Side-chain substitutions in a nanobody against a Pyrolobus fumarii GCN5-related N-acetyltransferase

Target sequence: MLRVKLLTGRHCCEHLIVTELREEHLREAYIVEVESFERPYPWEYFRFIAALSSGYSLIAICNGKIAGFVMAVPYEGGLAHIANMAVTPEYRRCKVGSALLSSIEYLLENNGFSLVFLETWVSNHAARRFYEAHGYRAIRIIPGYYEWGEAAVVYVKLLRQGIIGRDVPVLSGSL

Starting nanobody sequence: QVQLVESGGGLVQPGRSLRLSCAASGYTSRILYIAWYRQAPGKQRELVASIASSGGTAYADSVKGRFTISRDNGKNTVYLQMNSLKPEDTAVYYCNVPRGGYWGQGTQVTVSS

Backbone model:
Amino acid sequence: MLRVKLLTGRHCCEHLIVTELREEHLREAYIVEVESFERPYPWEYFRFIAALSSGYSLIAICNGKIAGFVMAVPYEGGLAHIANMAVTPEYRRCKVGSALLSSIEYLLENNGFSLVFLETWVSNHAARRFYEAHGYRAIRIIPGYYEWGEAAVVYVKLLRQGIIGRDVPVLSGSL
Amino acid sequence: QVQLVESGGGLVQPGRSLRLSCAASGYTSRILYIAWYRQAPGKQRELVASIASSGGTAYADSVKGRFTISRDNGKNTVYLQMNSLKPEDTAVYYCNVPRGGYWGQGTQVTVSS
């Protein structure tokens, strides 16, 4: 069990805990999904991704409530895909996303993963700044990726030296 | 962009089987996640089964044990094997990717005496 505690706490989350996402957390974590996305995943698909990311999914608990989650799906060759990640709007300026991202990267690295990748829409400037600030690099644009017609930007981060240039799978026909 | 084309629907009697196919074309690479949905007349579209390229699968409760989703990643084709079909399985069946933007015509499955 991975735990993170913010020492200051006075402005945001006084007692932030990052821990494993388990079956009993799914309904509460889904509230964060619905609050965080204009087009949230259907409940059954949210559960599907959570099942695929078993062992590599985390929640952030802030003052006794789930404030965010991250779900990483492992792939062969040391690759991991962040398939879903969200922080409830109330806690976005409170480092919850950074704690989740750093914690999942640490967990993945310790389990032999060497490259993490993800996608977001090109106009999602907040998410793009967030990932870039954490060492992710944009490597590809996929035109017309999202149902509203917007392109996706694919980000990658190396957790270990020497893996640059590996084939990076993407959702929905990639190229 | 990617296009997904459904096929294999038809009219069958209760208790029979059908196999649906979802073929990808257009911009090609390995598709990580794909799912089958269905929409019955007057109802909302619902998720039926999903598969990741890593091999994991999940099913709606109404089809567990009767439907099997599978994938041929080398050809970007996903299948839905539907056994023990019931009248309530009657719907137009679609495949799509999570948060993908394209819904095709689908393939009609009708289960009737």
């Amino acid at each position: 069990m991975l735990r993170v505690k913010l020492l200051t706490g006075r402005h945001c989350c006084e007692h932030l805990i990052v821990t494993e996402l388990r079956e009993e957390h799914l309904r509460e974590a889904y509230i964060v999904e619905v609050e965080s996305f204009e087009r949230p995943y259907p409940w059954e698909y949210f559960r599907f991704i959570a099942a695929l990311s078993s062992g590599y999914s985390l929640i952030a608990i802030c003052n006794g409530k789930i404030a965010g989650f991250v779900m990483a799906v492992p792939y062969e060759g040391g690759l991991a895909h962040i398939a879903n990640m969200a922080v409830t709007p109330e806690y976005r300026r409170c480092k919850v996303g950074s704690a989740l991202l750093s914690s999942i990267e640490y967990l993945l690295e310790n389990n032999g993963f060497s490259l993490v990748f993800l996608e977001t829409w090109v106009s999602n400037h907040a998410a793009r700044r967030f990932y870039e600030a954490h060492g992710y690099r944009a490597i590809r644009i996929i035109p017309g990726y999202y149902e509203w017609g917007e392109a996706a930007v694919v980000y990658v981060k190396l957790l270990r030296q020497g893996i640059i240039g590996r084939d990076v799978p993407v959702l929905s026909g990639s190229l | 962009q990617v296009q997904l084309v459904e096929s294999g629907g038809g009219l069958v009697q209760p208790g029979r089987s059908l196999r649906l196919s979802c073929a990808a074309s257009g911009y090609t690479s390995r598709i990580l996640y794909i799912a089958w949905y269905r929409q019955a007349p007057g109802k909302q579209r619902e998720l039926v089964a999903s598969i990741a390229s890593s091999g994991g699968t999940a099913y709606a409760d109404s089809v567990k044990g009767r439907f099997t989703i599978s994938r041929d990643n080398g050809k970007n084709t996903v299948y839905l094997q539907m056994n023990s079909l019931k009248p309530e399985d009657t719907a137009v069946y679609y495949c799509n990717v999570p948060r993908g933007g394209y819904w095709g015509q689908g393939t009609q499955v009708t289960v009737s005496s």

The site combines a helical face of the target (Tyr45, Phe48, Ile49, Leu52), strand residues (Val73, Tyr75, His81, Phe117), loops bearing Tyr41 and Tyr145 to Glu147, and the C-terminal region. All three binder CDRs and some framework residues contact it. Numbering is sequential along each chain and follows no antibody scheme.

All structures and binding changes below are computational predictions, not experimental observations. Each variant is built on and compared with the reference, the best design so far, initially the starting nanobody.

Variant 1. Y27M with R99T yields a binder predicted to grip the target far less firmly than the reference. No reliable pose emerges. Binder Tyr27 only grazes the target, whereas Arg99 in CDR3 forms a salt bridge with target Glu33 and lies against Phe37, Tyr41 and Tyr146. Threonine lacks that reach and charge, making R99T the likelier cause.

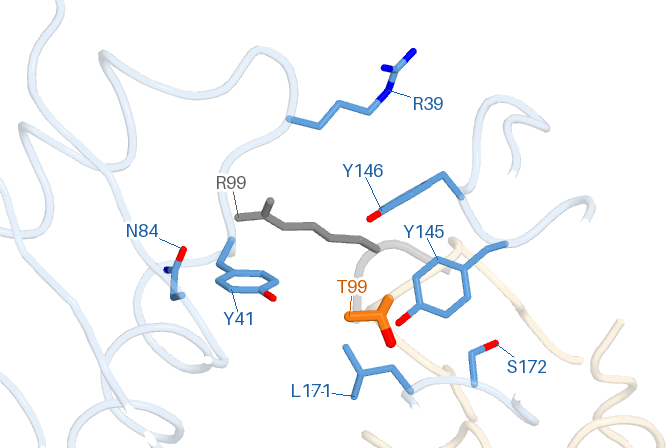
R99T overlaid on the earlier pose near target Tyr41, Tyr145 and Tyr146, with the old side chain gray, the new one orange and target residues blue. Dashes in these pictures mark polar contacts in a single prediction; only those that persist from model to model count as bonds in the text.

Variant 2. The binder bearing Y33F and S54T is predicted to engage the target far less tightly, and cannot be placed with confidence. In the reference, CDR1 Tyr33 nestles among target Ile49, Leu52, Val73 and Ala83 and hydrogen-bonds to His81, while CDR2 Ser54 merely brushes Leu52. The missing tyrosine hydroxyl is the stronger suspect.

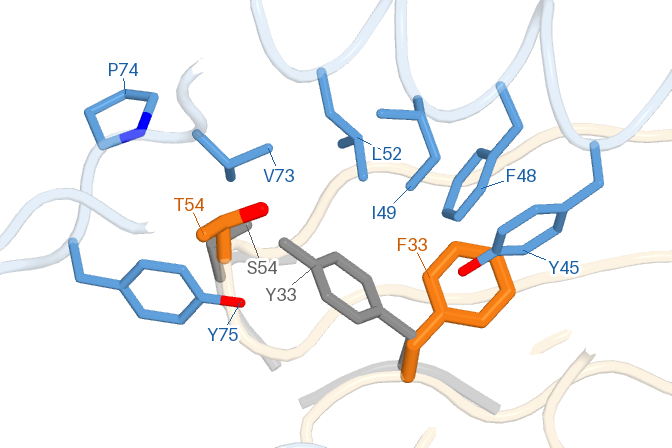
Y33F and S54T overlaid on the earlier pose, with target Ile49, Leu52 and Val73.

Variant 3. For I31Q with G101D, predicted binding deteriorates sharply. The pose is uncertain, and the marginal original contacts of both residues explain little. Aspartate in CDR3 might be repelled by nearby target Glu147.

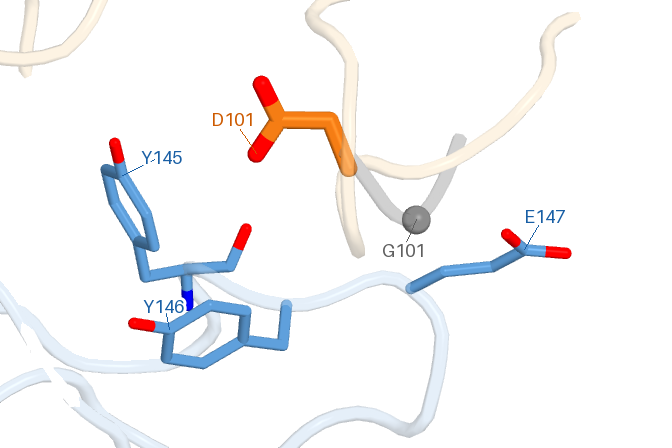
G101D beside target Tyr145, Tyr146 and Glu147.

Variant 4. S54Y yields a binder with a weaker predicted grip than the reference. The new CDR2 ring reaches target Val73, and binder Arg99 gains a hydrogen bond to the backbone of target Arg39, but the pose shifts. In this background, accommodating the ring may cost more than those contacts return.

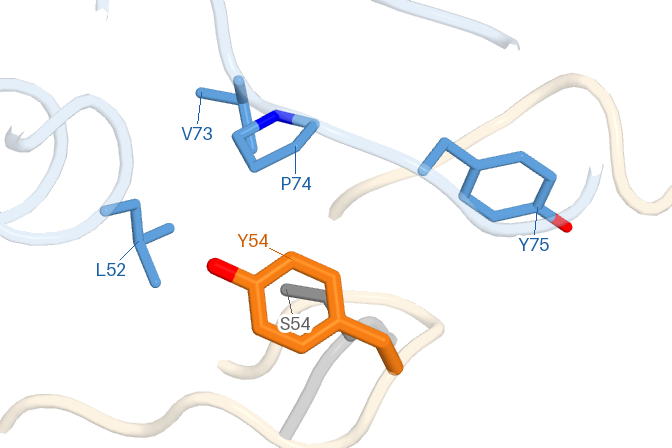
S54Y with target Leu52, Val73, Pro74 and Tyr75.

Variant 5. The binder bearing Y33F alone is expected to engage the target far less tightly. Removing just the hydroxyl leaves no dependable pose and suffices to account for variant 2. Phenylalanine keeps the ring, so the hydrogen bond to target His81 is probably what matters.

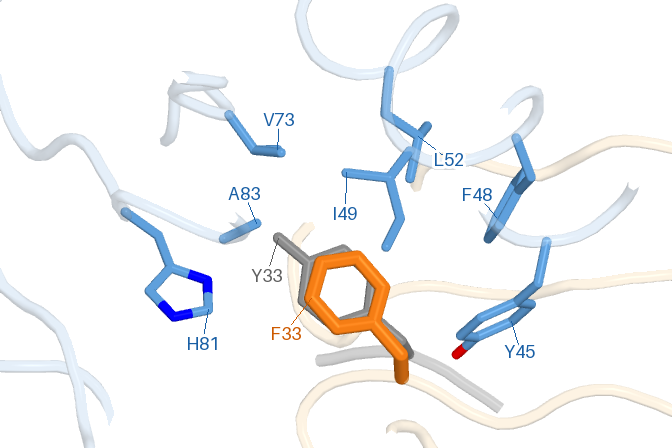
Y33F among target Ile49, Leu52, Val73 and His81.

Variant 6. With R99V and G100A, modelled binding deteriorates severely. No trustworthy pose is found. Binder Gly100 has little contact to lose, although its flexibility could matter. Valine, like threonine, is short, branched and uncharged, and presumably cannot replace Arg99 among the target's aromatic and acidic residues.

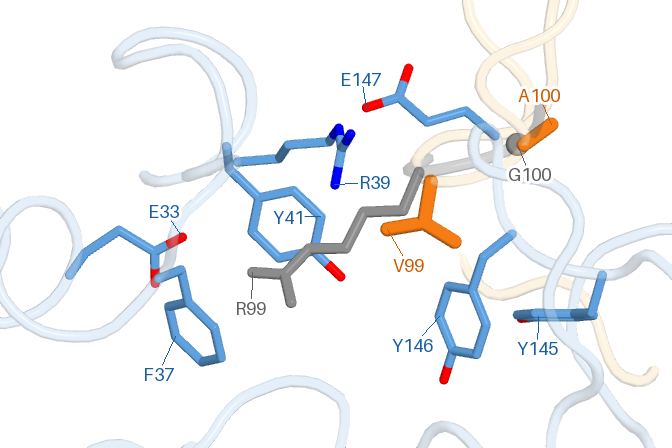
R99V and G100A overlaid on the earlier pose, with target Glu33, Phe37, Tyr41 and Glu147.

Variant 7. S29T with Y33H yields a binder predicted to hold the target much less firmly. Its placement is unresolved. Binder Ser29 has no persistent contact in the reference, which points to position 33. Histidine can hydrogen-bond, but is probably too short to reach target His81 as tyrosine does.

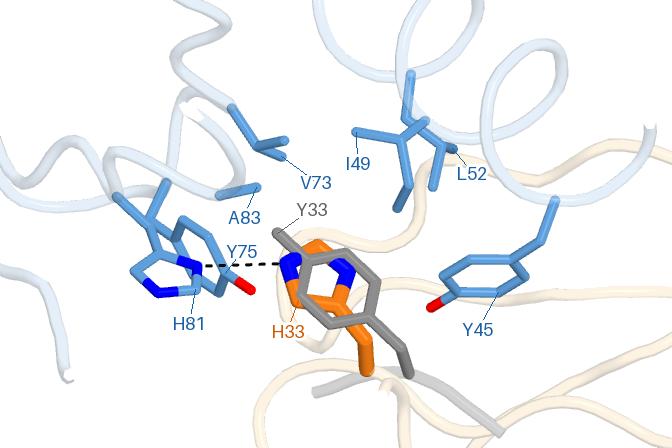
Y33H near target Ile49, Leu52 and His81.

Variant 8. The binder bearing R30F is predicted to engage the target more tightly than the reference does. In CDR1, Arg30 rests only on target Pro169; Phe30 keeps that contact and adds Phe117, Glu119, Ile142, Tyr145 and Val154. This largely hydrophobic pocket appears to suit an aromatic ring better than a charged group. In CDR2, Ser54 gains target Tyr75 and Ala52 leaves target Leu52. This variant becomes the reference.

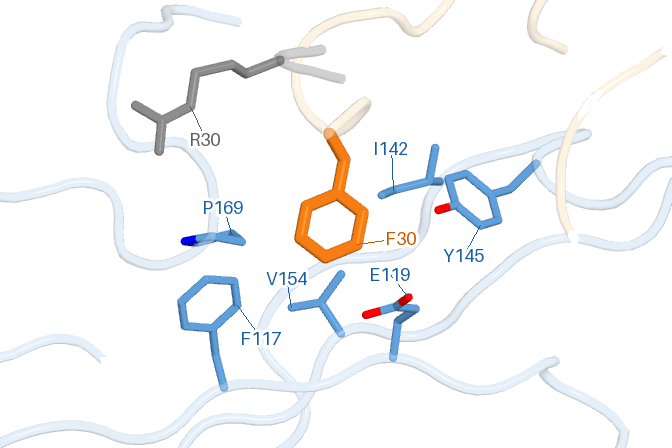
R30F, with the old binder overlaid on the new pose, among target Phe117, Ile142, Tyr145 and Val154.

Variant 9. For Y33N with G100N, predicted binding falls steeply. No convincing pose remains. Asparagine is polar but offers neither the length nor the nonpolar surface of binder Tyr33, a plausible cause given that Gly100 scarcely meets the target.

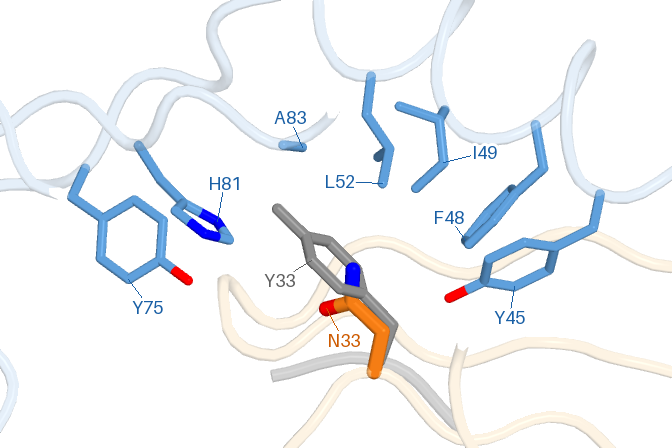
Y33N with target Ile49, Leu52, His81 and Ala83.

Variant 10. S54D with G101S yields a binder whose computed grip is far weaker. Binder position 54 gives up packing on target Tyr75 and only skims Pro74. Ser101 stays peripheral, and binder Arg99 gains a hydrogen bond to target Tyr41. A carboxylate may be unwelcome beside this strand, but the contacts hardly explain so large a loss.

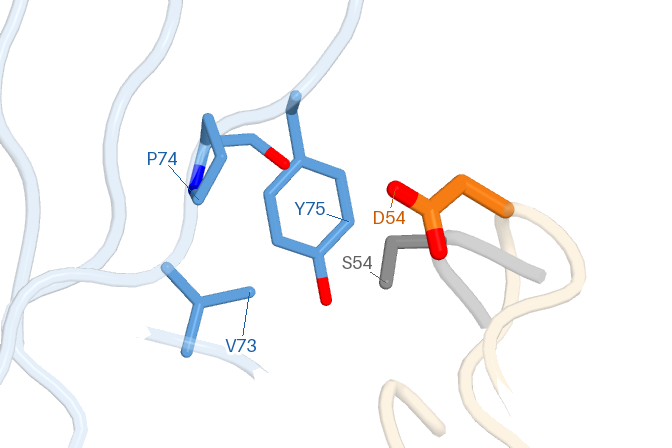
S54D beside target Val73, Pro74 and Tyr75.

Variant 11. The binder bearing L32I and G56L is predicted to engage the target less tightly. CDR1 Leu32 sits against target His81 and Phe117, whereas Ile32 makes no lasting contact, perhaps because it branches closer to the backbone. In CDR2, Leu56 and Ala52 gain target Leu52, but Ser50 loses Tyr45 and Ser54 loses Tyr75. Either substitution could be responsible.

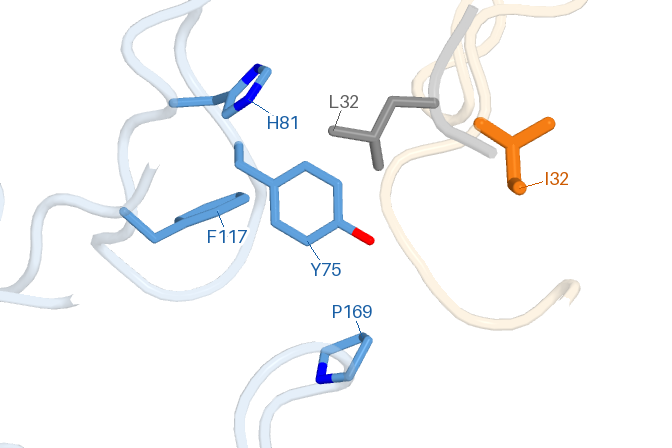
L32I near target Tyr75, His81 and Phe117.

Variant 12. With S53T and G101V, modelled binding deteriorates. Binder Ser53 hydrogen-bonds to target Tyr75, which Thr53 only grazes, and Val101 remains at the fringe of target Tyr146 and Glu147. A bond seems to be lost with no useful packing in return.

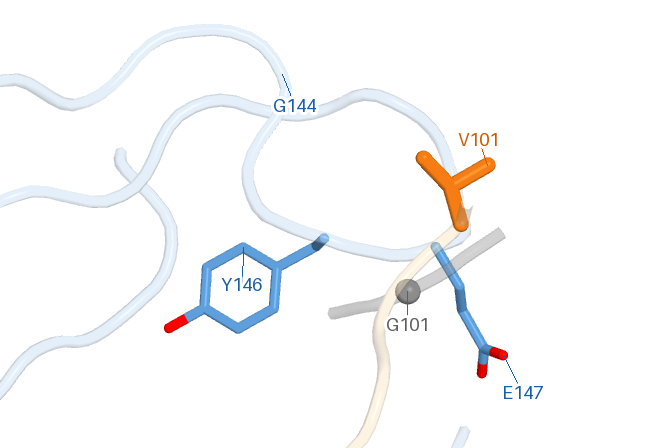
G101V beside target Gly144, Tyr146 and Glu147.

Variant 13. S29G with R99F yields a binder expected to grip much less firmly. Phe99 still meets target Tyr41 and makes a backbone hydrogen bond with Glu147, but forfeits the Glu33 salt bridge, the Asn84 hydrogen bond and the Phe37 contact. Binder Gly29 also loses target Val170, and binder Pro98 leaves Tyr41. Bulk alone apparently cannot replace arginine, although S29G may contribute.

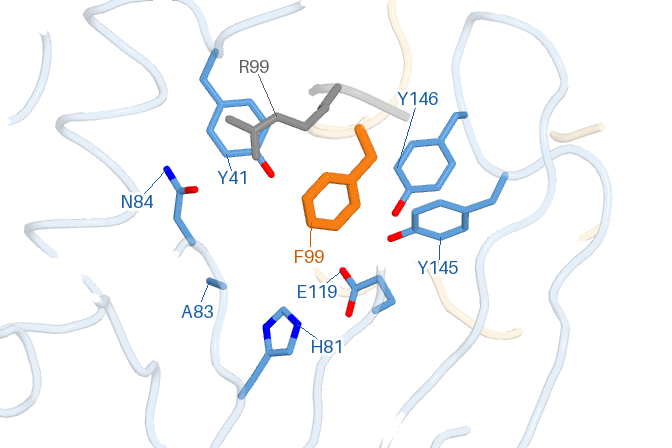
R99F near target Tyr41, Asn84 and Tyr146.

Variant 14. The binder bearing Y33R and S54T is predicted to engage the target far less tightly. It has no credible pose. Arginine is long and donates hydrogen bonds, but its charge probably suits the hydrophobic surroundings of binder Tyr33 poorly. The effect of Thr54, where serine contacts target Tyr75, cannot be separated.

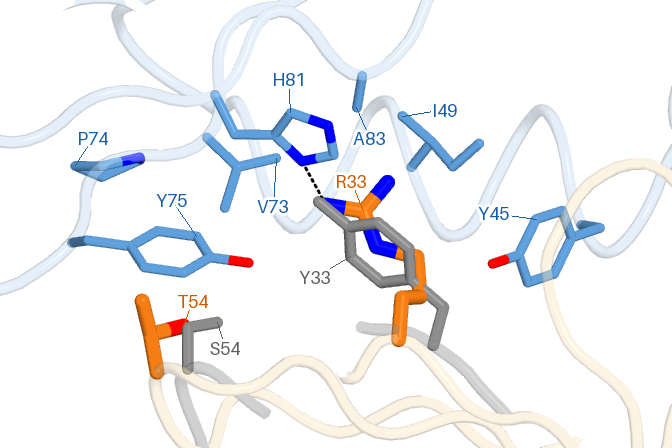
Y33R and S54T with target Ile49, Val73, Tyr75 and His81.

Variant 15. For S29G with F30G, predicted binding declines. Neither glycine keeps a stable contact, so CDR1 releases target Val170 and vacates the pocket lined by Phe117, Ile142 and Val154. Loss of the ring likely dominates, consistent with variant 8.

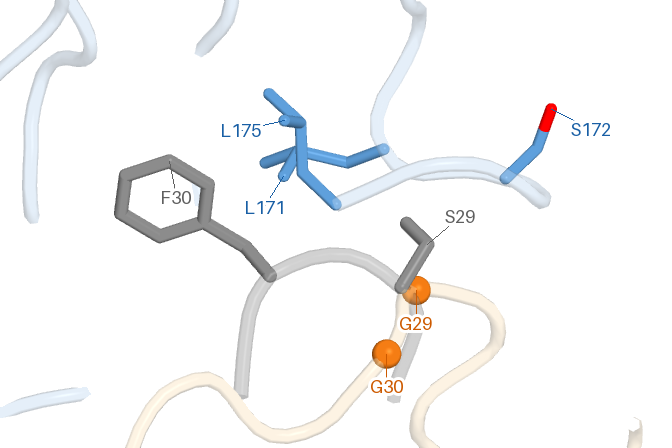
F30G and S29G, with the old binder overlaid on the new pose, near target Leu171, Ser172 and Leu175.

Variant 16. S50M with S54Y yields a binder predicted to grip the target far more firmly. Met50 keeps serine's contacts with target Tyr45 and Phe48 and extends to Leu52, as suits a flexible nonpolar chain on a hydrophobic helix. Tyr54 spreads across target Tyr75, Glu76 and Pro169 and pairs with Glu76 through the backbone. Binder Ser29 gains a hydrogen bond to target Arg140, while Arg99 loses target Glu33 and Phe37. Since S54Y alone is unfavorable in variant 4, the gain may come from Met50, or from Tyr54 fitting differently alongside Met50 or Phe30. Both substitutions enter the reference.

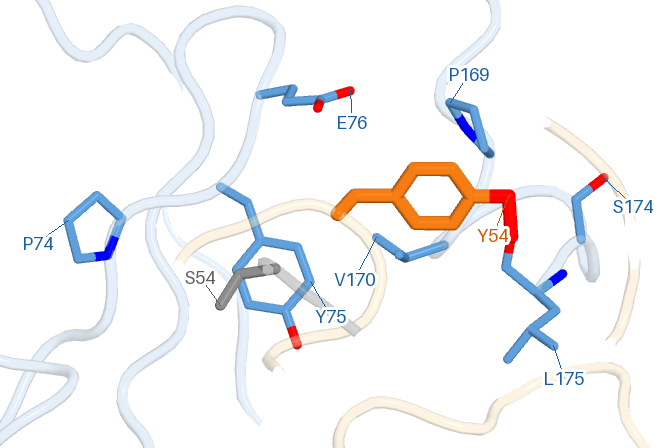
S54Y with target Tyr75, Glu76 and Pro169.

Variant 17. The binder bearing S53L and G100R is predicted to engage the target more tightly. Ser53, by now hardly touching target Tyr75, gives way to a leucine that meets the terminal Leu175. Where glycine only skirts the loop, Arg100 lies along target Tyr145 and hydrogen-bonds to its backbone. Binder Arg99 gains a salt bridge with target Glu147 but loses a hydrogen bond to Tyr41. Nonpolar packing and positive charge near Glu147 may both help, and the pair is carried forward.

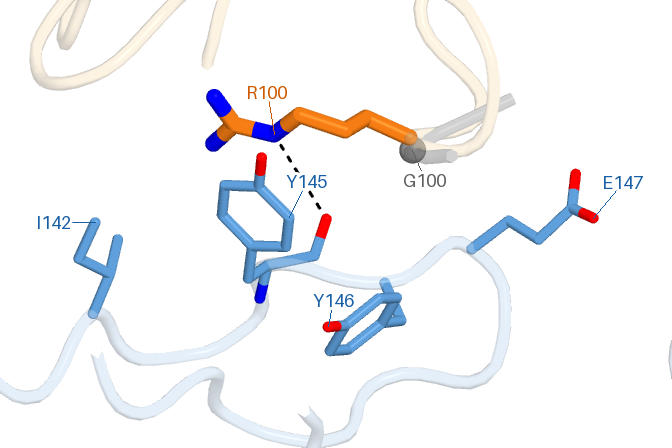
G100R with target Ile142, Tyr145, Tyr146 and Glu147.

Variant 18. With Y33D and R100S, computed binding deteriorates drastically. The pose is again uncertain. Aspartate would put a short, charged group among target Ile49, Leu52 and Val73, and serine presumably cannot keep arginine's hold on target Tyr145. The other substitutions at position 33 suggest that Y33D could suffice.

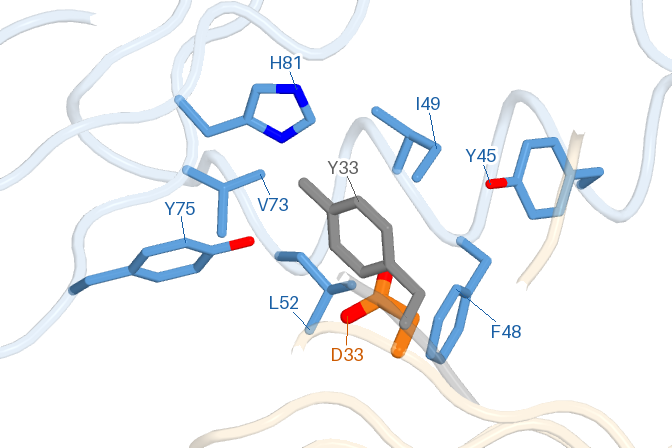
Y33D among target Ile49, Leu52, Val73 and His81.

The best design overall is variant 17, carrying R30F, S50M, S53L, S54Y and G100R. Its interface is modelled with confidence, and it is predicted to bind far better than the starting nanobody.

Final sequence: QVQLVESGGGLVQPGRSLRLSCAASGYTSFILYIAWYRQAPGKQRELVAMIALYGGTAYADSVKGRFTISRDNGKNTVYLQMNSLKPEDTAVYYCNVPRRGYWGQGTQVTVSS

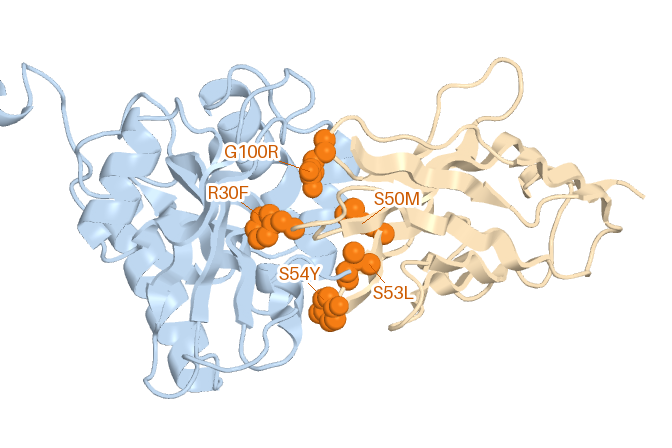
The final complex, with the target pale blue, the binder pale orange and side chains that differ from the start as orange spheres.

The predictions favor tyrosine at binder position 33, where its ring lies in a hydrophobic patch and its hydroxyl reaches target His81. They favor an aromatic ring at position 30 for the pocket around target Phe117 and Ile142. Each preference is supported by a single substitution.

Evidence from paired substitutions favors arginine at binder position 99, beside target tyrosines and an acidic partner that can vary, and leucine at 32 against target His81 and Phe117. It also supports Met50 on the target's hydrophobic helix together with Tyr54 along Tyr75 and Glu76, although Tyr54 does not help in every background. Leu53 against target Leu175 and Arg100 against target Tyr145 are likewise favored as a pair.

The predictions argue against replacing binder Tyr33, even with phenylalanine, putting uncharged residues at 99, or emptying the pocket at 30. More tentatively, they discourage aspartate at 54 and replacement of Gly101, which sits near target Glu147.